Mutations in a minibinder against a MerR family regulatory protein

The site on this MerR HTH family regulatory protein from Bacteroidota posed a mixed chemical problem. Its helices presented leucines and methionines among acidic and basic side chains, and a short loop interrupted them. A partner therefore faced both nonpolar surface and groups ordinarily solvated by water.

Target sequence: MEHQNYILVSHYCERTHIPNTFIEALNEYGLIRFQQVETGIYILDEEIPEIERFDRLYNDLGINLEGLDALNHMLGKLRAMENEMNLLRNRLRLYE

Starting binder, 87 residues: MSEELKEKLKEEFKKAAPSNLPPEEFAKNSIDFLKKYAKSELAKLLVKQLEEEVKKAPEEGLKNIALIYFALLLESSDFMQDYKESQ

Here is the predicted structure of the unmutated complex.
């Protein structure tokens, strides 16, 4: 059984300077999940790359939260299409 | 794809489509920028979809649509490979 690593949101936000309110907003939009227990709010460390990507898009490009939500849906579709194309490319290389 | 290449692309995009442009000019410059690099069929399809969305959208939505599609292409391995090969 694999153990998942959790990170305390308040600690993560303090170290990275990402506002707690931004993490909370991502969760309210369903873009990330967190777990709330008596000791605080936690996120899976697996979600950190996604959080940091959303933070960069928000701050660097100025994409608002509604735009991030739309983008996230489109990214799922894009990734599925790229995976299928890669499988087809690998099959074609077998006939070379 | 390296984060370094994505940062270079973002900086080029900001120069081609400055955030202070009027919405129609921002969208046009964004499309022209993306067309410059989109060579793969998937990347071309995404740019075509952007063009169609810009034609339908009200003026106040044009910047958001262009930003969403730029961000989508930034995460596309096909498009990032197109950009890498142009360097």
């Amino acid at each position: 059984m694999e153990h998942q690593n959790y990170i305390l949101v308040s600690h993560y936000c303090e170290r990275t300077h990402i506002p707690n309110t931004f993490i909370e907003a991502l969760n309210e939009y369903g873009l990330i999940r967190f777990q709330q227990v008596e000791t605080g709010i936690y996120i899976l460390d697996e979600e950190i790359p996604e959080i940091e990507r959303f933070d960069r898009l928000y701050n660097d490009l100025g994409i608002n939260l509604e735009g991030l939500d739309a983008l996230n849906h489109m990214l799922g579709k894009l990734r599925a299409m790229e995976n299928e194309m890669n499988l087809l490319r690998n099959r074609l290389r077998l006939y070379e | 794809m390296s984060e370094e290449l994505k940062e270079k692309l973002k900086e080029e995009f900001k120069k081609a489509a400055p955030s202070n442009l009027p919405p129609e000019e921002f969208a046009k410059n964004s499309i022209d920028f993306l067309k410059k690099y989109a060579k793969s069929e998937l990347a071309k399809l995404l740019v075509k979809q952007l063009e169609e969305e810009v034609k339908k959208a009200p003026e106040e939505g044009l910047k958001n649509i262009a930003l969403i599609y730029f961000a989508l292409l930034l995460e596309s391995s096909d498009f990032m490979q197109d950009y890498k090969e142009s360097q």

All structures and binding outcomes here were predictions drawn from modelled interfaces, not measurements. At each step a script mutated the best design so far, and mutations were carried forward only where stated.

1. L72->M and D78->P were introduced together. L72, on binder helix 4, had rested against target L71, M74, L75 and L78, while D78 had formed a salt bridge with target R89, close to the like-charged E82. In this variant, predicted recognition of the target was poorer. M72 retained only target M74, and P78 lay against target E82 without the bridge. Either loss could have been responsible.

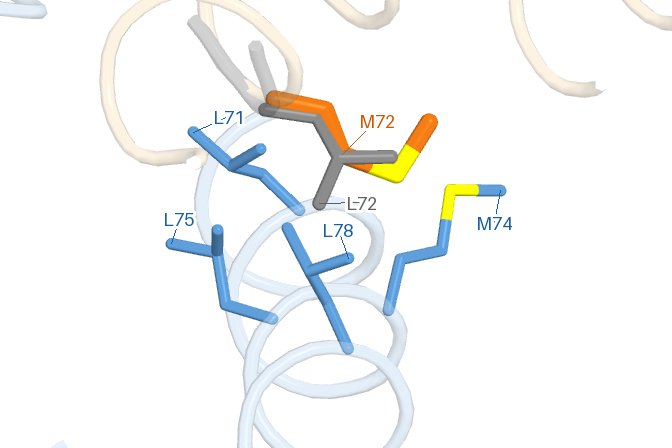
L72->M, with the old side chain gray, the new one orange, and target L71, M74, L75 and L78 blue. Here and below, any dashes link polar atoms that lie close in one sampled model; the text counts only contacts that most of the models share.

2. L67->W and D78->K replaced a leucine touching target I63 and the aspartate paired with target R89. After these mutations, computed affinity was far lower. No reliable binding pose emerged. Crowding by tryptophan and repulsion between lysine and the target arginine were both plausible causes.

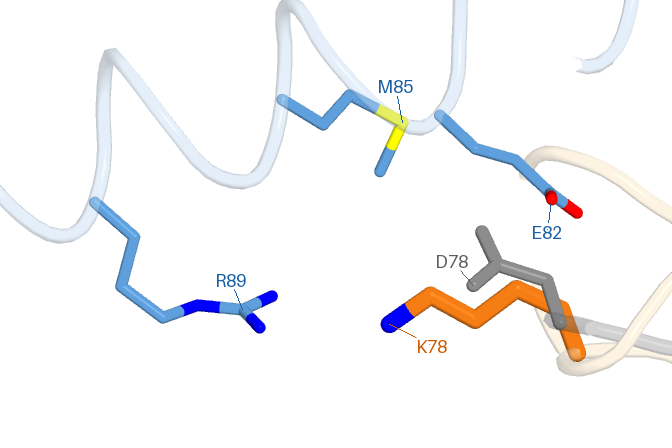
D78->K beside target E82, M85 and R89.

3. S19->P altered a binder loop residue with no persistent target contact. The variant was predicted to bind about as well and was not retained. Proline also stayed clear of the target, which probably explained the tolerance, although binder K14 gained a hydrogen bond to the backbone of target D60.

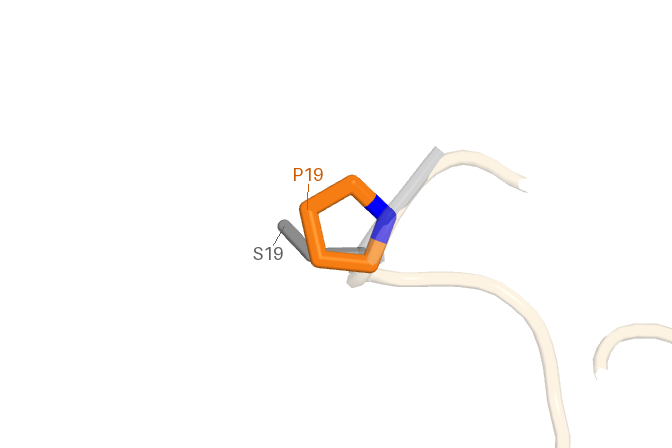
S19->P, with no target residue near enough to draw.

4. K14->L accompanied E75->V. K14 had grazed target D60 and L61, while E75 had formed a salt bridge with target R53 and touched target L75. The predicted consequence was weakened binding. L14 brushed target D60, and V75 kept only the nonpolar contact. Binder L42 and L45 gained target M81, but binder I68 lost target L71 and binder S76 lost its hydrogen bond to target E82. The missing salt bridge was a likely, though unisolated, contributor.

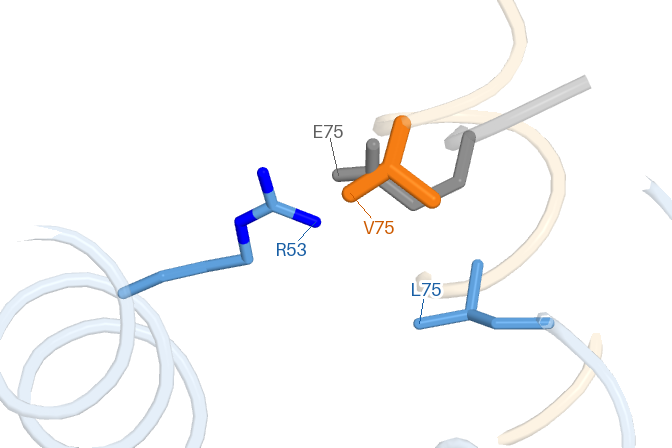
E75->V beside target R53 and L75.

5. L42->R and L67->M changed two leucines, the first lying on target L78, E82 and M85 from binder helix 3, the second on target I63. The variant was computed to be a far worse binder than the best design so far. It could not be placed confidently on the target. Arginine may have put charge into a largely nonpolar contact, but methionine's share was unknown.

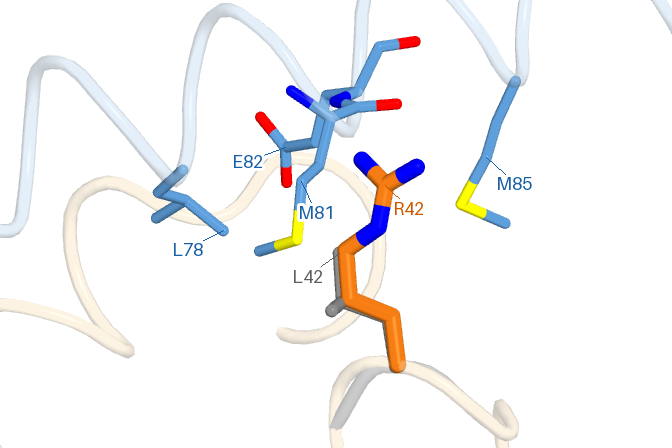
L42->R laid onto the earlier design's pose, with target L78, M81, E82 and M85.

6. L67->A was combined with S76->N. L67 had contacted target I63, while the loop residue S76 had touched target L78 and hydrogen-bonded to target E82. Swapping these in was expected to leave a weaker binder. A67 still reached target I63, and N76 kept the hydrogen bond but lost target L78. Binder N64 gained a bond to the backbone of target N64, while binder L42 left target E82. Reduced packing at either mutated position may have been the cost.

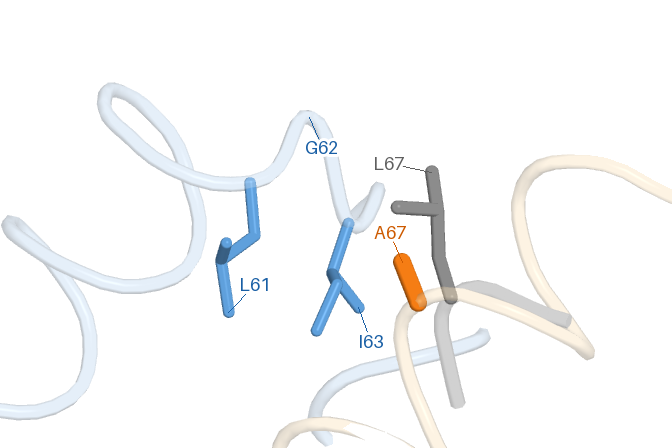
L67->A beside target L61, G62 and I63.

7. F70->W and D78->W replaced the ring lying on target L61 and the charge partner of target R89. In this variant, modelled recognition was poorer. W78 spread over target E82, M85 and R89 and hydrogen-bonded to target N86, but W70 made no lasting contact, and binder K10 lost its salt bridge to target D60. The added contacts apparently failed to offset the lost packing and charge pairs.

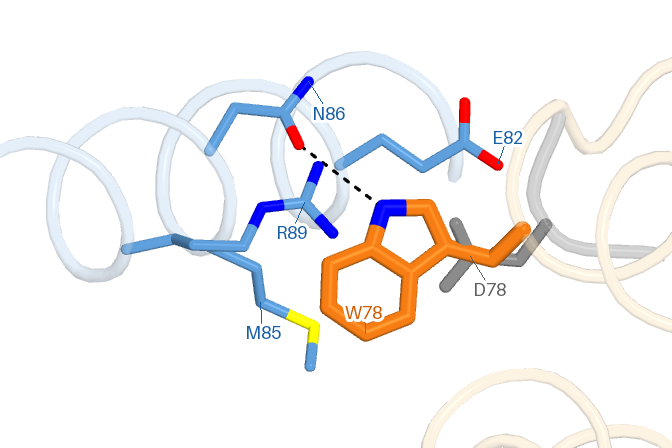
D78->W beside target E82, M85, N86 and R89.

8. E11->K reversed a charge on binder helix 1 that had not consistently touched the target. After the mutation, predicted affinity was essentially the same, and it was not kept. Lysine found no partner either, suggesting that charge here mattered little.

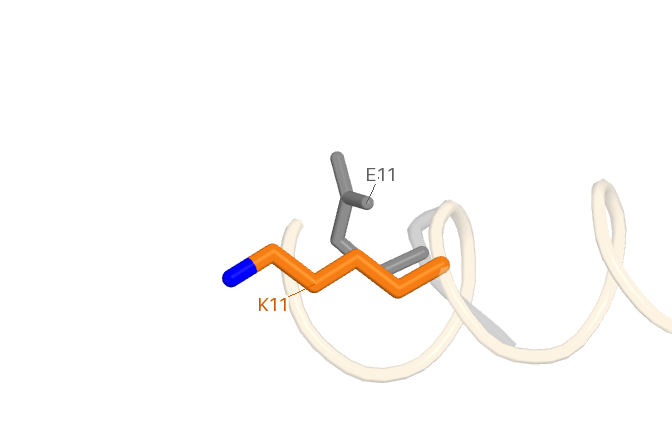
E11->K, with no target residue within drawing range.

9. F70->D, made alone, replaced the ring against target L61 with a carboxylate. The variant was predicted to bind far worse. No dependable complex was obtained, probably because aspartate both removed nonpolar packing and placed a charge beside leucine.

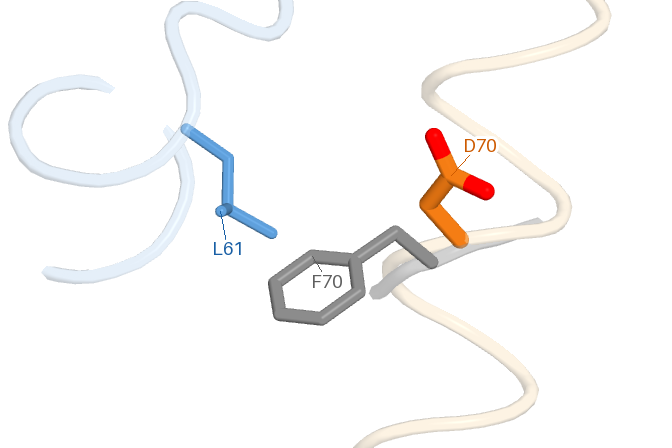
F70->D beside target L61.

10. L74->Q made a helix 4 residue polar where leucine had formed no stable target contact. The computed consequence was strengthened binding, and the mutation was carried forward. Glutamine made no stable contact either, so the contacts did not explain the gain.

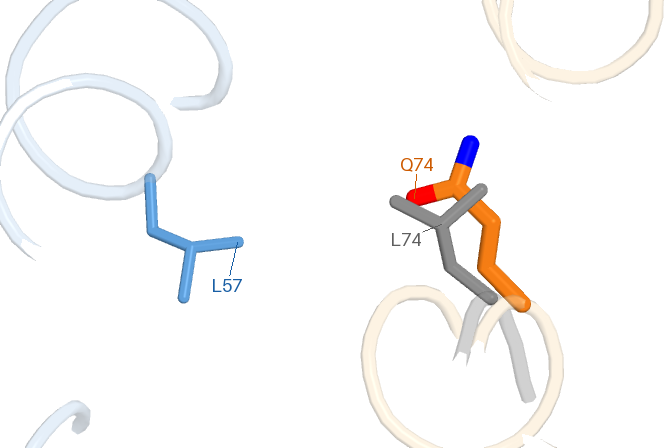
L74->Q with target L57.

11. N64->T changed a binder helix 4 residue that had only brushed the target's own N64. The variant was a better predicted binder than the best design so far and replaced it. Threonine lightly touched target N64 and G67. A closer local fit was possible, though such faint contacts offered little explanation.

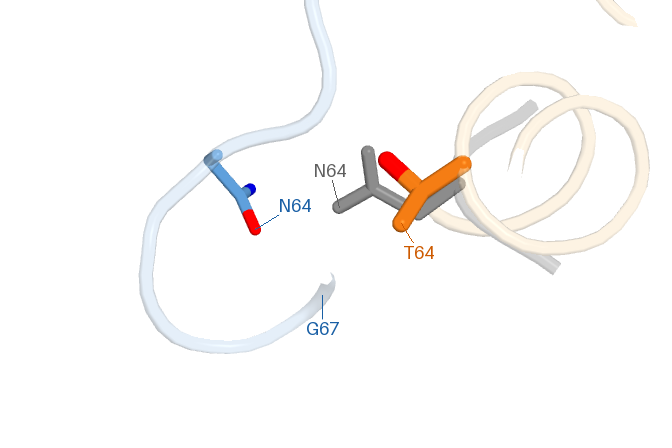
Binder N64->T beside target N64 and G67.

12. I68->H altered the isoleucine seated against target G67, L71 and M74. Swapping in histidine was expected to leave a much weaker binder. Its position on the target became uncertain. A polar ring probably suited this close, nonpolar contact poorly.

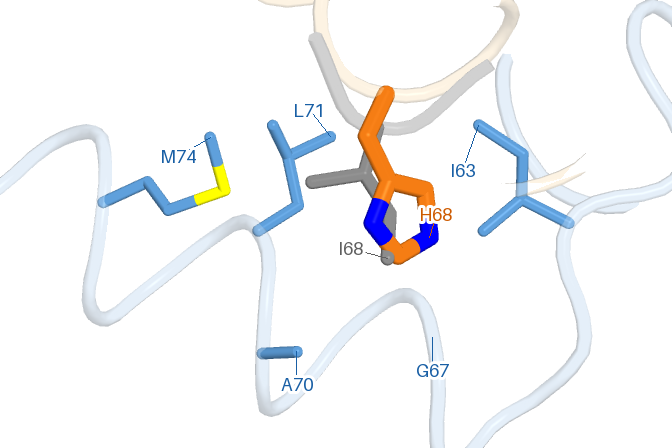
I68->H among target I63, G67, A70, L71 and M74.

13. I68->E and L72->E replaced residues that together had covered target G67, L71, M74, L75 and L78. In this variant, predicted recognition was far poorer. No trustworthy pose resulted. Stripping water from carboxylates to bury them here was presumably costly, although the two effects were not separated.

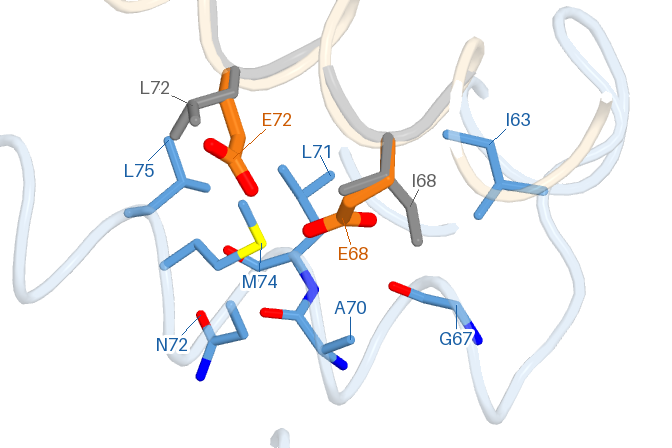
I68->E and L72->E laid onto the earlier design's pose, with target residues including G67, L71, M74 and L75.

14. S19->P was paired with T64->Q. S19 had lain off the interface, and T64 had grazed target N64 and G67. After these mutations, computed affinity was higher, and both were kept. Q64 hydrogen-bonded to the backbone of target G62 and N64 and to the latter's side chain, while packing against target I63 and N64. Binder F13 gained target L61, and binder L42 lost target L78. P19 remained uninvolved and had been neutral alone in step 3, so glutamine's long reach and amide group probably supplied the gain.

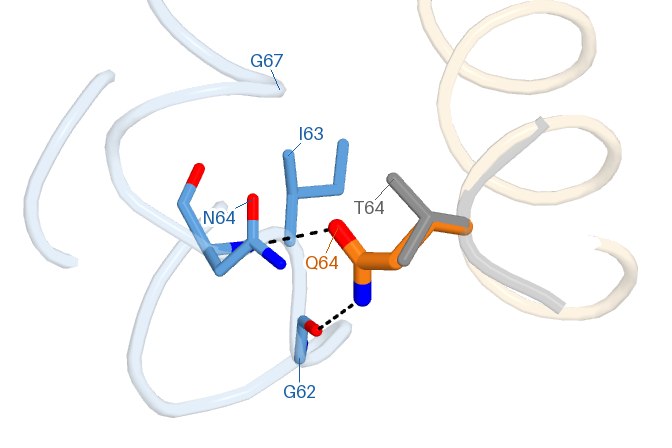
T64->Q beside target G62, I63, N64 and G67.

15. Q64->L and S77->Y changed the glutamine bonded to the target loop and a serine sharing a backbone hydrogen bond with target E82. The variant was predicted to bind worse. Y77 preserved that bond, whereas L64 touched target I63 and G67 without hydrogen bonding. Binder F13 left target L61, and binder L42 regained target L78. Loss of the amide was the likelier cause, though tyrosine was not tested alone.

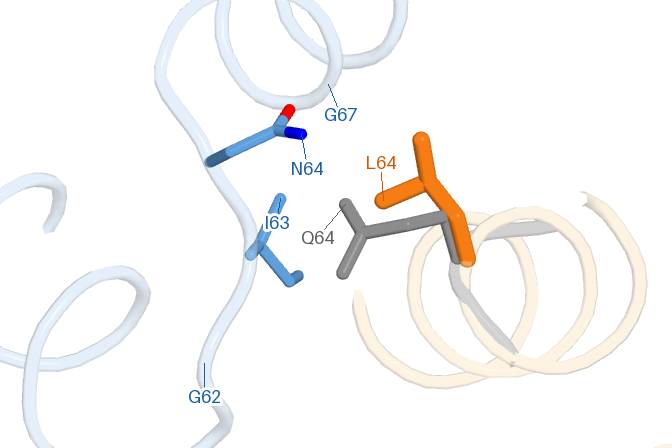
Q64->L beside target G62, I63, N64 and G67.

16. Q49->E added a charge on binder helix 3, at a position without sustained target contact. The modelled consequence was preserved binding, and the mutation was not adopted. Binder L42 recovered target L78, but glutamate itself stayed unengaged, consistent with the lack of effect.

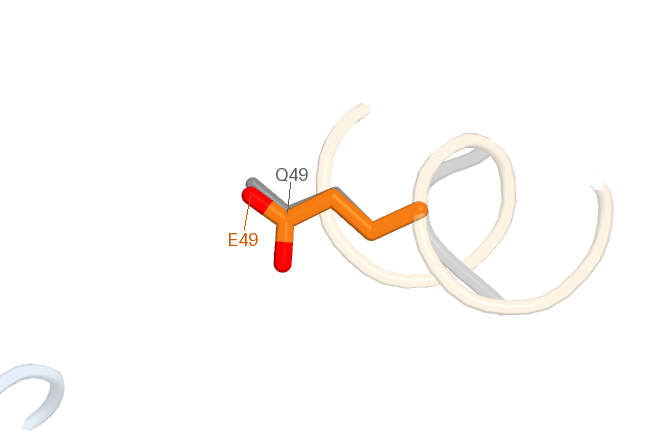
Q49->E, with no target residue close enough to show.

The best design overall came from step 14 and carried S19->P, N64->Q and L74->Q relative to the start. It was predicted to bind far better than the starting design, with a confidently modelled interface.

Final sequence: MSEELKEKLKEEFKKAAPPNLPPEEFAKNSIDFLKKYAKSELAKLLVKQLEEEVKKAPEEGLKQIALIYFALLQESSDFMQDYKESQ

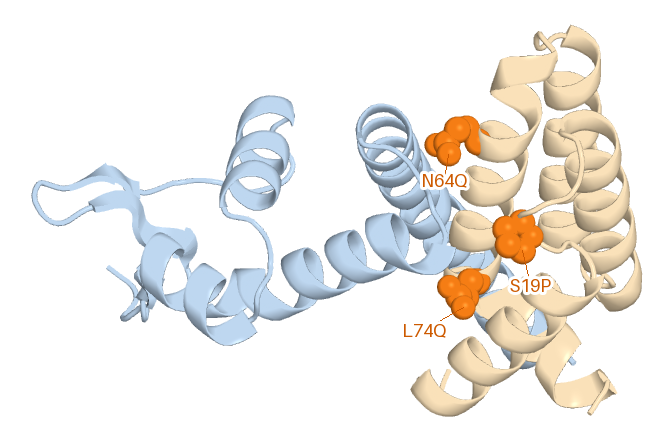
The final complex, with the target pale blue, the binder pale orange, and side chains differing from the start as orange spheres.

The predictions favored a nonpolar face on binder helix 4. Binder L67 and F70 covered the target's L61 to I63 segment, while binder I68, Y69, A71 and L72 met the target helix from G67 to L78. Binder F13 and L42 extended this packing at either end. At binder position 64, the preferred side chain was glutamine, able to hydrogen-bond to the target loop. Glutamine was also favored at 74, for unclear reasons.

Around this core, the favored design paired binder K10 and K14 with target D60, binder E75 with target R53, and binder D78 with target R89, while binder S76 and S77 hydrogen-bonded to target E82. The clearest mutations to avoid were histidine at binder position 68 and aspartate at 70. Paired mutations also argued, less directly, against charging binder positions 42, 68 or 72, reshaping the core leucines, or giving up salt bridges and loop hydrogen bonds for nonpolar contact.